An aspartate on a helix stood out in the target site, its acidic side chain set beside a patch of alanines and leucines. The target was an XRE family transcriptional regulator from Conexibacter, and the binder was a nanobody, numbered here sequentially rather than by an antibody scheme. Every structure and every effect on binding described below was computed, not measured.

Target sequence: MFVSNGRTPPSPLARTIRQLRRDRELSQEALANAAGVHPKHLSEIERGNKDPRASTVARLADALGVSIGELYGQPGGDEPGASG

Starting nanobody: QLQLVESGGGLVQAGGSMRLSCAASGTKYVARMGWHRQAPGKQRELVARIGPNDIEYDDSVKGRFTISRDNTKNTVYLQMNSLKVEDTAVYYCAAETVPRYSSPGGFLSYWGQGTQVTVSS

Backbone model:
Amino acid sequence: MFVSNGRTPPSPLARTIRQLRRDRELSQEALANAAGVHPKHLSEIERGNKDPRASTVARLADALGVSIGELYGQPGGDEPGASG
Amino acid sequence: QLQLVESGGGLVQAGGSMRLSCAASGTKYVARMGWHRQAPGKQRELVARIGPNDIEYDDSVKGRFTISRDNTKNTVYLQMNSLKVEDTAVYYCAAETVPRYSSPGGFLSYWGQGTQVTVSS
């Protein structure tokens, strides 16, 4: 467990959304528009500055092509191990 | 880029069954996949769509058609049971993704080449 300068790291949700967006090479604006949220709101979510509502999480999951559980770090029940 | 490869069409007798498959290749992810159909003289219409969290069917196929997806292969299937002559159409696989830069509507659609399904009486 690491608490390096007295700050808590961003939540797994925030990290997962940002990572998936970047893996898909999407700007924040592109993902936000697809999910029906303001780009500033997505920026705050990715930085961990706001907890999104469940409906926002569902729309982000849909736009990213993943299950809601996958956003919370719960891969599908038969996920193979991560490569690399 | 993203390519969709359809298989499974053909001729079938009314009351019969058929399964369509569509694999997406050449992409990192696909947000939703589905099937549309176009009968002669009609516009292309949604048959079924599957996303990671929901499934949508056109009312005319509910209870007869089942869409499913293998997320590990980016492959979508359409099981068609109790087929009727009015199901005769070209069936198109569709995939939806988010464009790299923002665009109106928020999604881009990609289409397969289409496969003919013919239901004879």

The aspartate, target D62, faced the nanobody's CDR2 loop. CDR1 lay against target R24 and L64, while CDR3 reached from target E25 to A34 and across to A63. Each step was made from, and compared with, the parent sequence, meaning the best design up to that point.

## Step 1: V98L/G106Q

V98L/G106Q underperformed in silico. In CDR3, V98 had rested on target L26, A30, A34 and A63, while G106 had grazed target N33 and A34. The variant could not be placed reliably on the target. Both replacements added bulk, so crowding was plausible, but neither could be singled out.

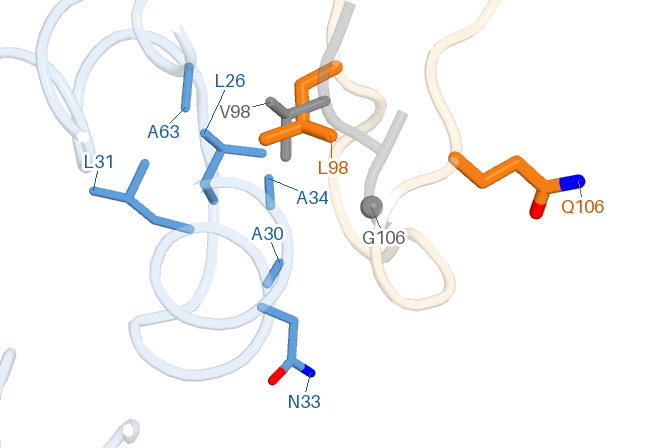
V98L/G106Q is shown with old side chains in gray, new ones in orange, and target L26, A30, L31, N33, A34 and A63 in blue. The close-ups each come from a single predicted structure, whose polar contacts are dashed; the discussion ignores those that don't recur across predictions.

## Step 2: D54T

D54T was predicted to be neutral. Binder D54, in CDR2, had held a negative charge near target D62. Threonine removed that charge and hydrogen-bonded to D62, and binder N53 gained a backbone hydrogen bond to the same residue. These favorable-looking contacts did not explain the lack of benefit, and the replacement was not kept.

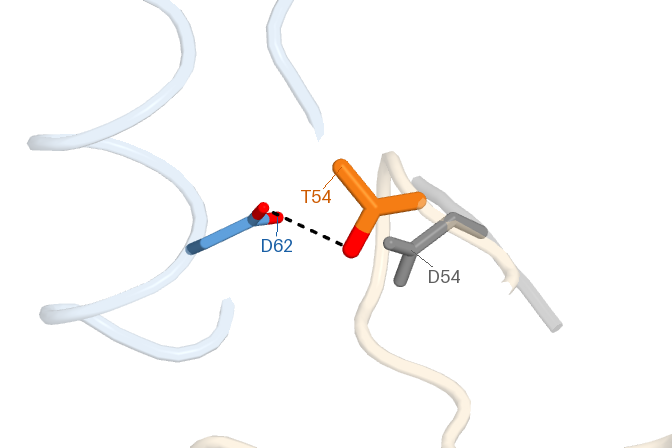
D54T is shown beside target D62.

## Step 3: S102L/F107W

The CDR3 pair S102L/F107W was predicted to be deleterious. Binder S102 had lain against target E29, and binder F107 had covered target A34 and A63, whose methyl groups offer a ring a low, nonpolar surface. No dependable complex emerged with the larger residues, and either could have been responsible.

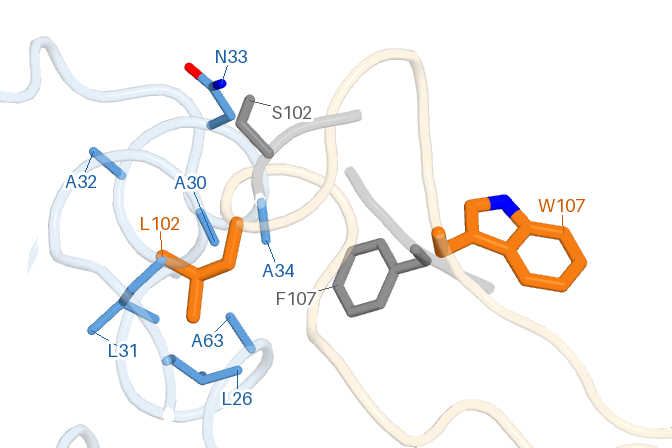
S102L/F107W is overlaid on the parent pose near target L26, A30 through A34, and A63.

## Step 4: A31T/G106W

With A31T/G106W, the nanobody underperformed in silico. Its A31, in CDR1, had only brushed target D62, A63 and G65, much as its G106 had brushed target N33 and A34. The variant's binding geometry was uncertain, suggesting that light contact did not mean spare room at one or both positions.

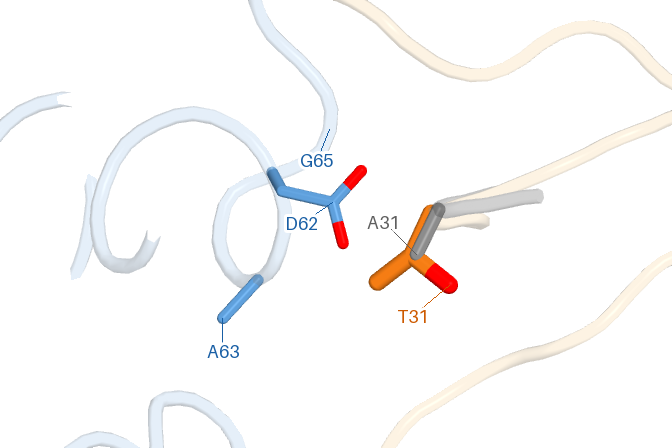
A31T is shown with target D62, A63 and G65.

## Step 5: G106W

G106W alone also underperformed in silico. Exchanging the glycine beside target N33 and A34 for tryptophan was enough to leave the complex poorly defined, so the previous result said little about A31T. The indole may have been too large, or CDR3 may have needed the backbone freedom of glycine.

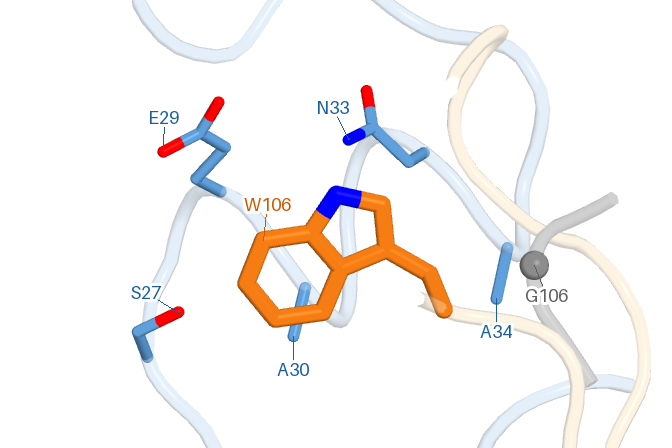
G106W is overlaid on the parent pose near target S27, E29, A30, N33 and A34.

## Step 6: P99L

The prediction for P99L was deleterious. This CDR3 proline had made only marginal contact with target L26 and A30, yet the leucine variant had no convincing placement. The contacts offered little explanation, although proline's ring may have braced the loop between binder V98 and R100.

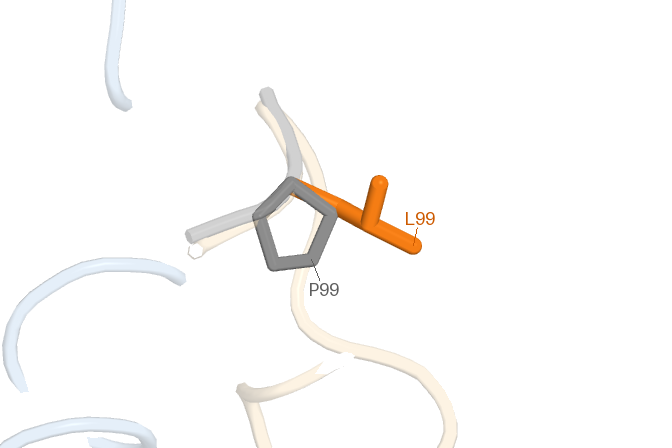
P99L is shown with no target residue near enough to be drawn.

## Step 7: N53E

N53E underperformed the parent sequence in silico. In CDR2, N53 had hydrogen-bonded to target D62 and to the backbone of target V66 and I68, while nestling against S67 and I68. An amide both donates and accepts hydrogen bonds, whereas a carboxylate only accepts and would bring negative charge toward D62. That mismatch, along with the extra length, may explain why no reliable complex was obtained.

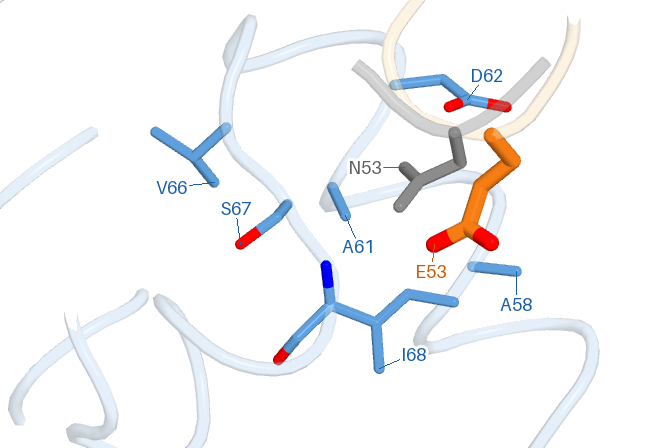
N53E is overlaid on the parent pose among target A58, A61, D62, V66, S67 and I68.

## Step 8: G51A/S102P

G51A/S102P outperformed the starting design in silico and became the parent sequence. In CDR2, G51 had lacked a steady contact, whereas alanine leaned on target D62. In CDR3, proline kept serine's contact with target E29 and added target A30 and N33.

Elsewhere, binder A31 settled against target A63, binder P52 met target D62, and binder N53 gained a backbone hydrogen bond to D62, although binder R100 lost its packing against target E25. Both replacements restrict backbone motion and may have steadied their loops, but their contributions were not separated.

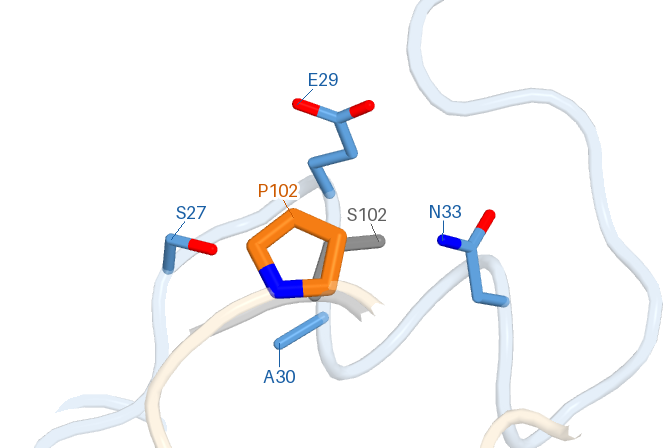
S102P is shown with target S27, E29, A30 and N33.

## Step 9: D54L/G106Q

D54L/G106Q was predicted to be strongly deleterious, and it gave no trustworthy model of the complex. Leucine removed the like charge near target D62 but offered that carboxylate no hydrogen bond. Glutamine again put a side chain where binder G106 had none. The loss could not be assigned to either alone.

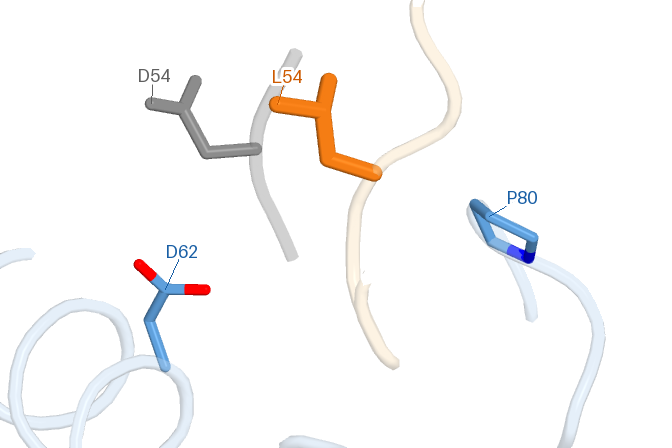
D54L is shown with target D62 and P80.

## Step 10: Y29Q

Y29Q underperformed by a wide margin in silico. The CDR1 tyrosine had lain against target R24 and L64 and hydrogen-bonded to the backbone of target A63. Glutamine can form hydrogen bonds but has no broad aromatic face, a likely reason that the variant found no well-defined position.

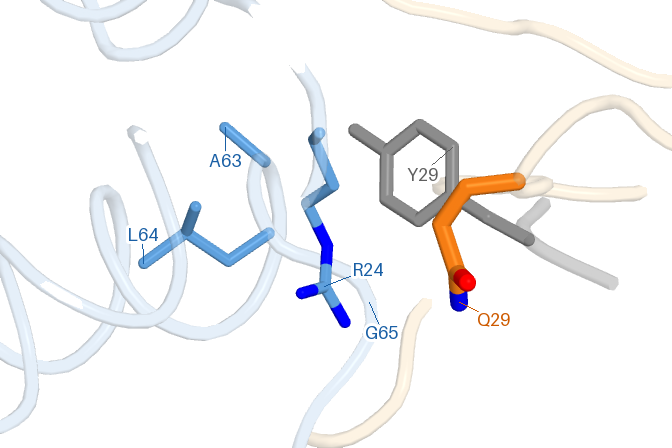
Y29Q is shown with target R24, A63, L64 and G65.

## Step 11: P52K/P102S

For P52K/P102S, the prediction was strongly deleterious. Binder P52 had fitted against target D62, G65 and V66, and binder P102 against target E29, A30 and N33. Without them, the modelled complex was unreliable. Removing a proline from both CDR2 and CDR3 may have cost rigidity as well as contact, in unknown shares.

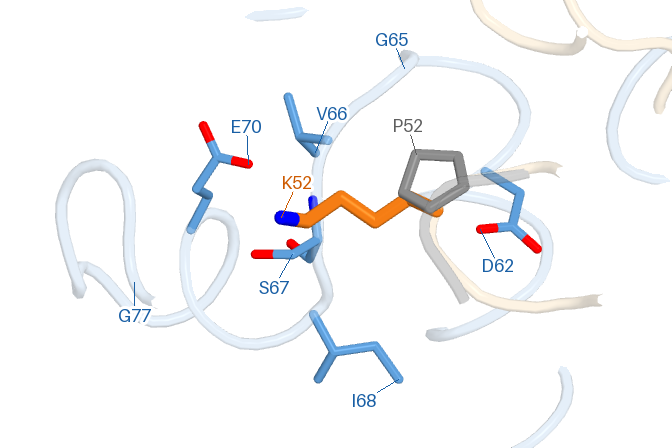
P52K is overlaid on the parent pose near target D62, G65, V66, S67 and I68.

## Step 12: Y29A

Y29A was predicted to be strongly deleterious. A methyl group could hardly replace the tyrosine's contact with target R24 and L64, nor supply its hydrogen bond to target A63, and no credible arrangement emerged. Together with Y29Q, this pointed to the tyrosine side chain as an anchor.

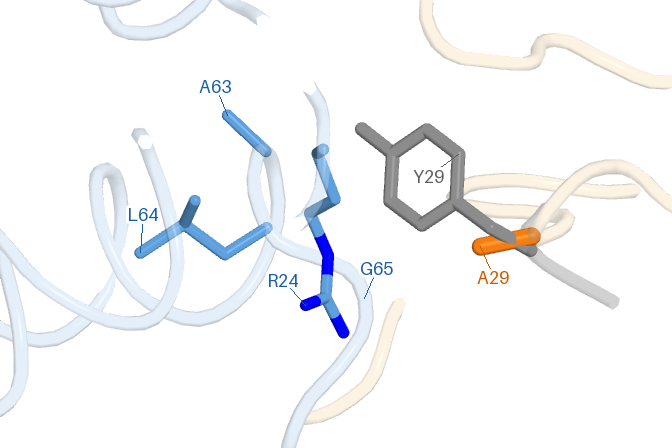
Y29A is overlaid on the parent pose beside target R24, A63, L64 and G65.

## Step 13: P52Q

In silico, P52Q underperformed. Glutamine preserved the CDR2 proline's contacts with target G65 and V66 but lost the one with target D62. A compact ring apparently suited this spot, at the end of a target helix, better than a flexible polar chain.

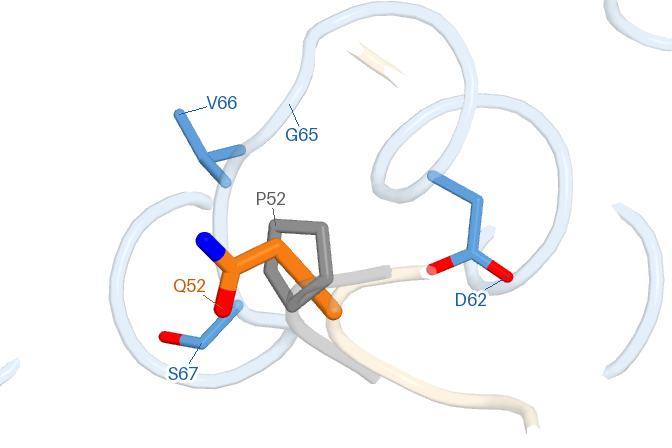
P52Q is shown with target D62, G65, V66 and S67.

## Step 14: K28R/V30I

The CDR1 pair K28R/V30I was predicted to be beneficial, and both replacements entered the parent sequence. Binder K28 had had no consistent partner, whereas arginine, with its longer reach and several donor groups, hydrogen-bonded to the backbone of target R24. Binder I30 merely skimmed target G65, as valine had. The new bond was the more visible explanation, but neither replacement was tried alone.

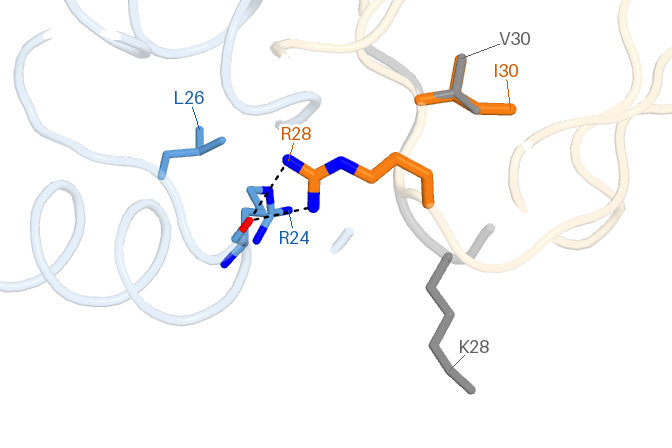
K28R/V30I is shown near target R24 and L26, with the old binder overlaid on the new pose.

## Step 15: Y29W/N53R

Y29W/N53R underperformed severely in silico. Binder Y29 had engaged target R24, A63, L64 and G65, and binder N53 had formed a hydrogen-bond network with target D62, V66 and I68. The variant could not be positioned with confidence. Either larger side chain may have overfilled a closely fitted site.

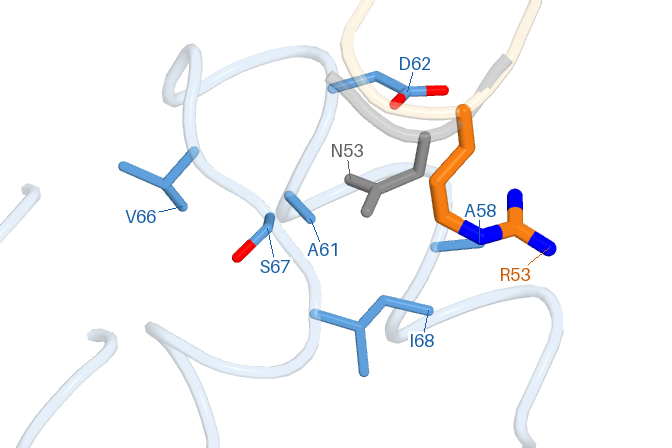
N53R is shown among target A58, A61, D62, V66, S67 and I68.

## Step 16: D54S

D54S outperformed the parent sequence in silico and was carried forward. Binder D54 had by then made only glancing contact with target D62, and serine hydrogen-bonded to it. A neutral hydroxyl suits a carboxylate better than a second acid does. Threonine, however, had made such a bond without benefit in step 2, so serine's smaller size or the changed parent sequence may have mattered.

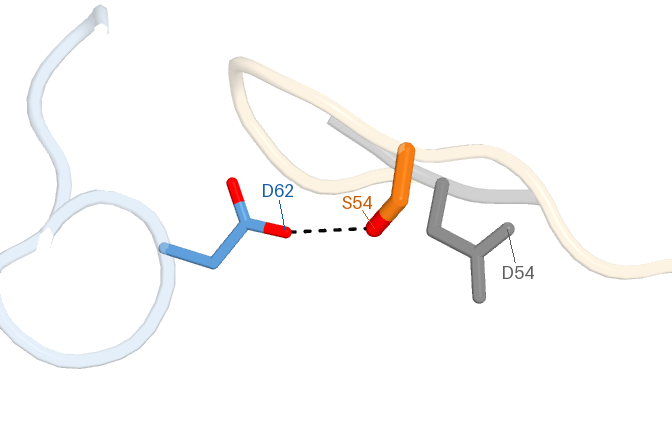
D54S is shown beside target D62.

## Step 17: A31S/R100P

A31S/R100P was predicted to be deleterious. Binder S31 kept alanine's contact with target A63 and added a hydrogen bond to its backbone. In CDR3, however, proline gave up R100's packing and salt bridge with target E25, scarcely reaching target E25 and L26.

Binder Y29 also lost its hydrogen bond to target A63, binder P102 its contact with target A30, and binder S103 its backbone hydrogen bond to target N33. The missing salt bridge was a plausible cause, although the pairing left this unproven.

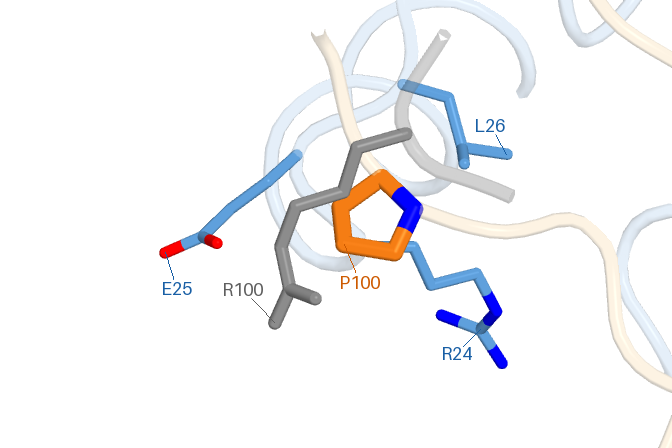
R100P is shown with target R24, E25 and L26.

## The resulting design

The best design was that of step 16. It carried K28R/V30I/G51A/D54S/S102P, far outperformed the start in silico, and had a confidently predicted interface.

Final nanobody: QLQLVESGGGLVQAGGSMRLSCAASGTRYIARMGWHRQAPGKQRELVARIAPNSIEYDDSVKGRFTISRDNTKNTVYLQMNSLKVEDTAVYYCAAETVPRYPSPGGFLSYWGQGTQVTVSS

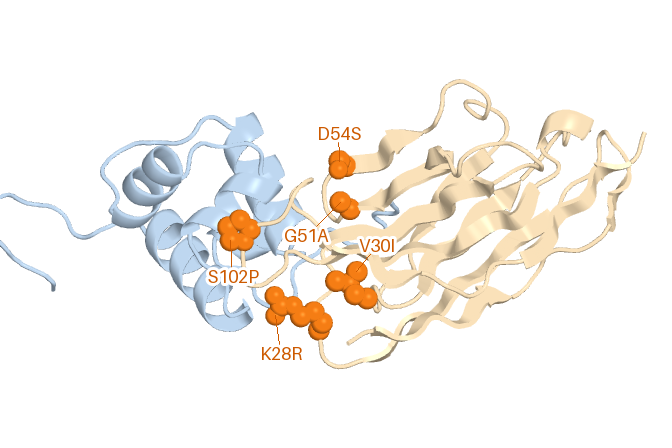
The whole final complex is shown with the target in pale blue, the binder in pale orange, and side chains that differ from the start as orange spheres.

The predictions favored a binder that surrounded target D62 with compact, uncharged CDR2 residues: A51 and P52 for close packing, N53 for hydrogen bonds to the acid and the nearby backbone, and S54 for a small hydroxyl. In CDR1, they favored tyrosine at 29 against target R24 and L64, with A31 on target A63. Binder R28, introduced alongside I30, reached the target backbone.

In CDR3, the preferred design set nonpolar V98 and F107 on the alanine-rich patch, positive R100 against target E25, and P102 on target E29 and A30, while retaining binder P99 and G106.

The predictions disfavored losing the binder's aromatic ring at 29, placing an acid at 53, replacing the prolines at 52 or 99, and adding bulk at 106. Overall, they favored closely fitted, probably well-braced loops that offered hydrogen-bond donors to the target's acids and exposed backbone.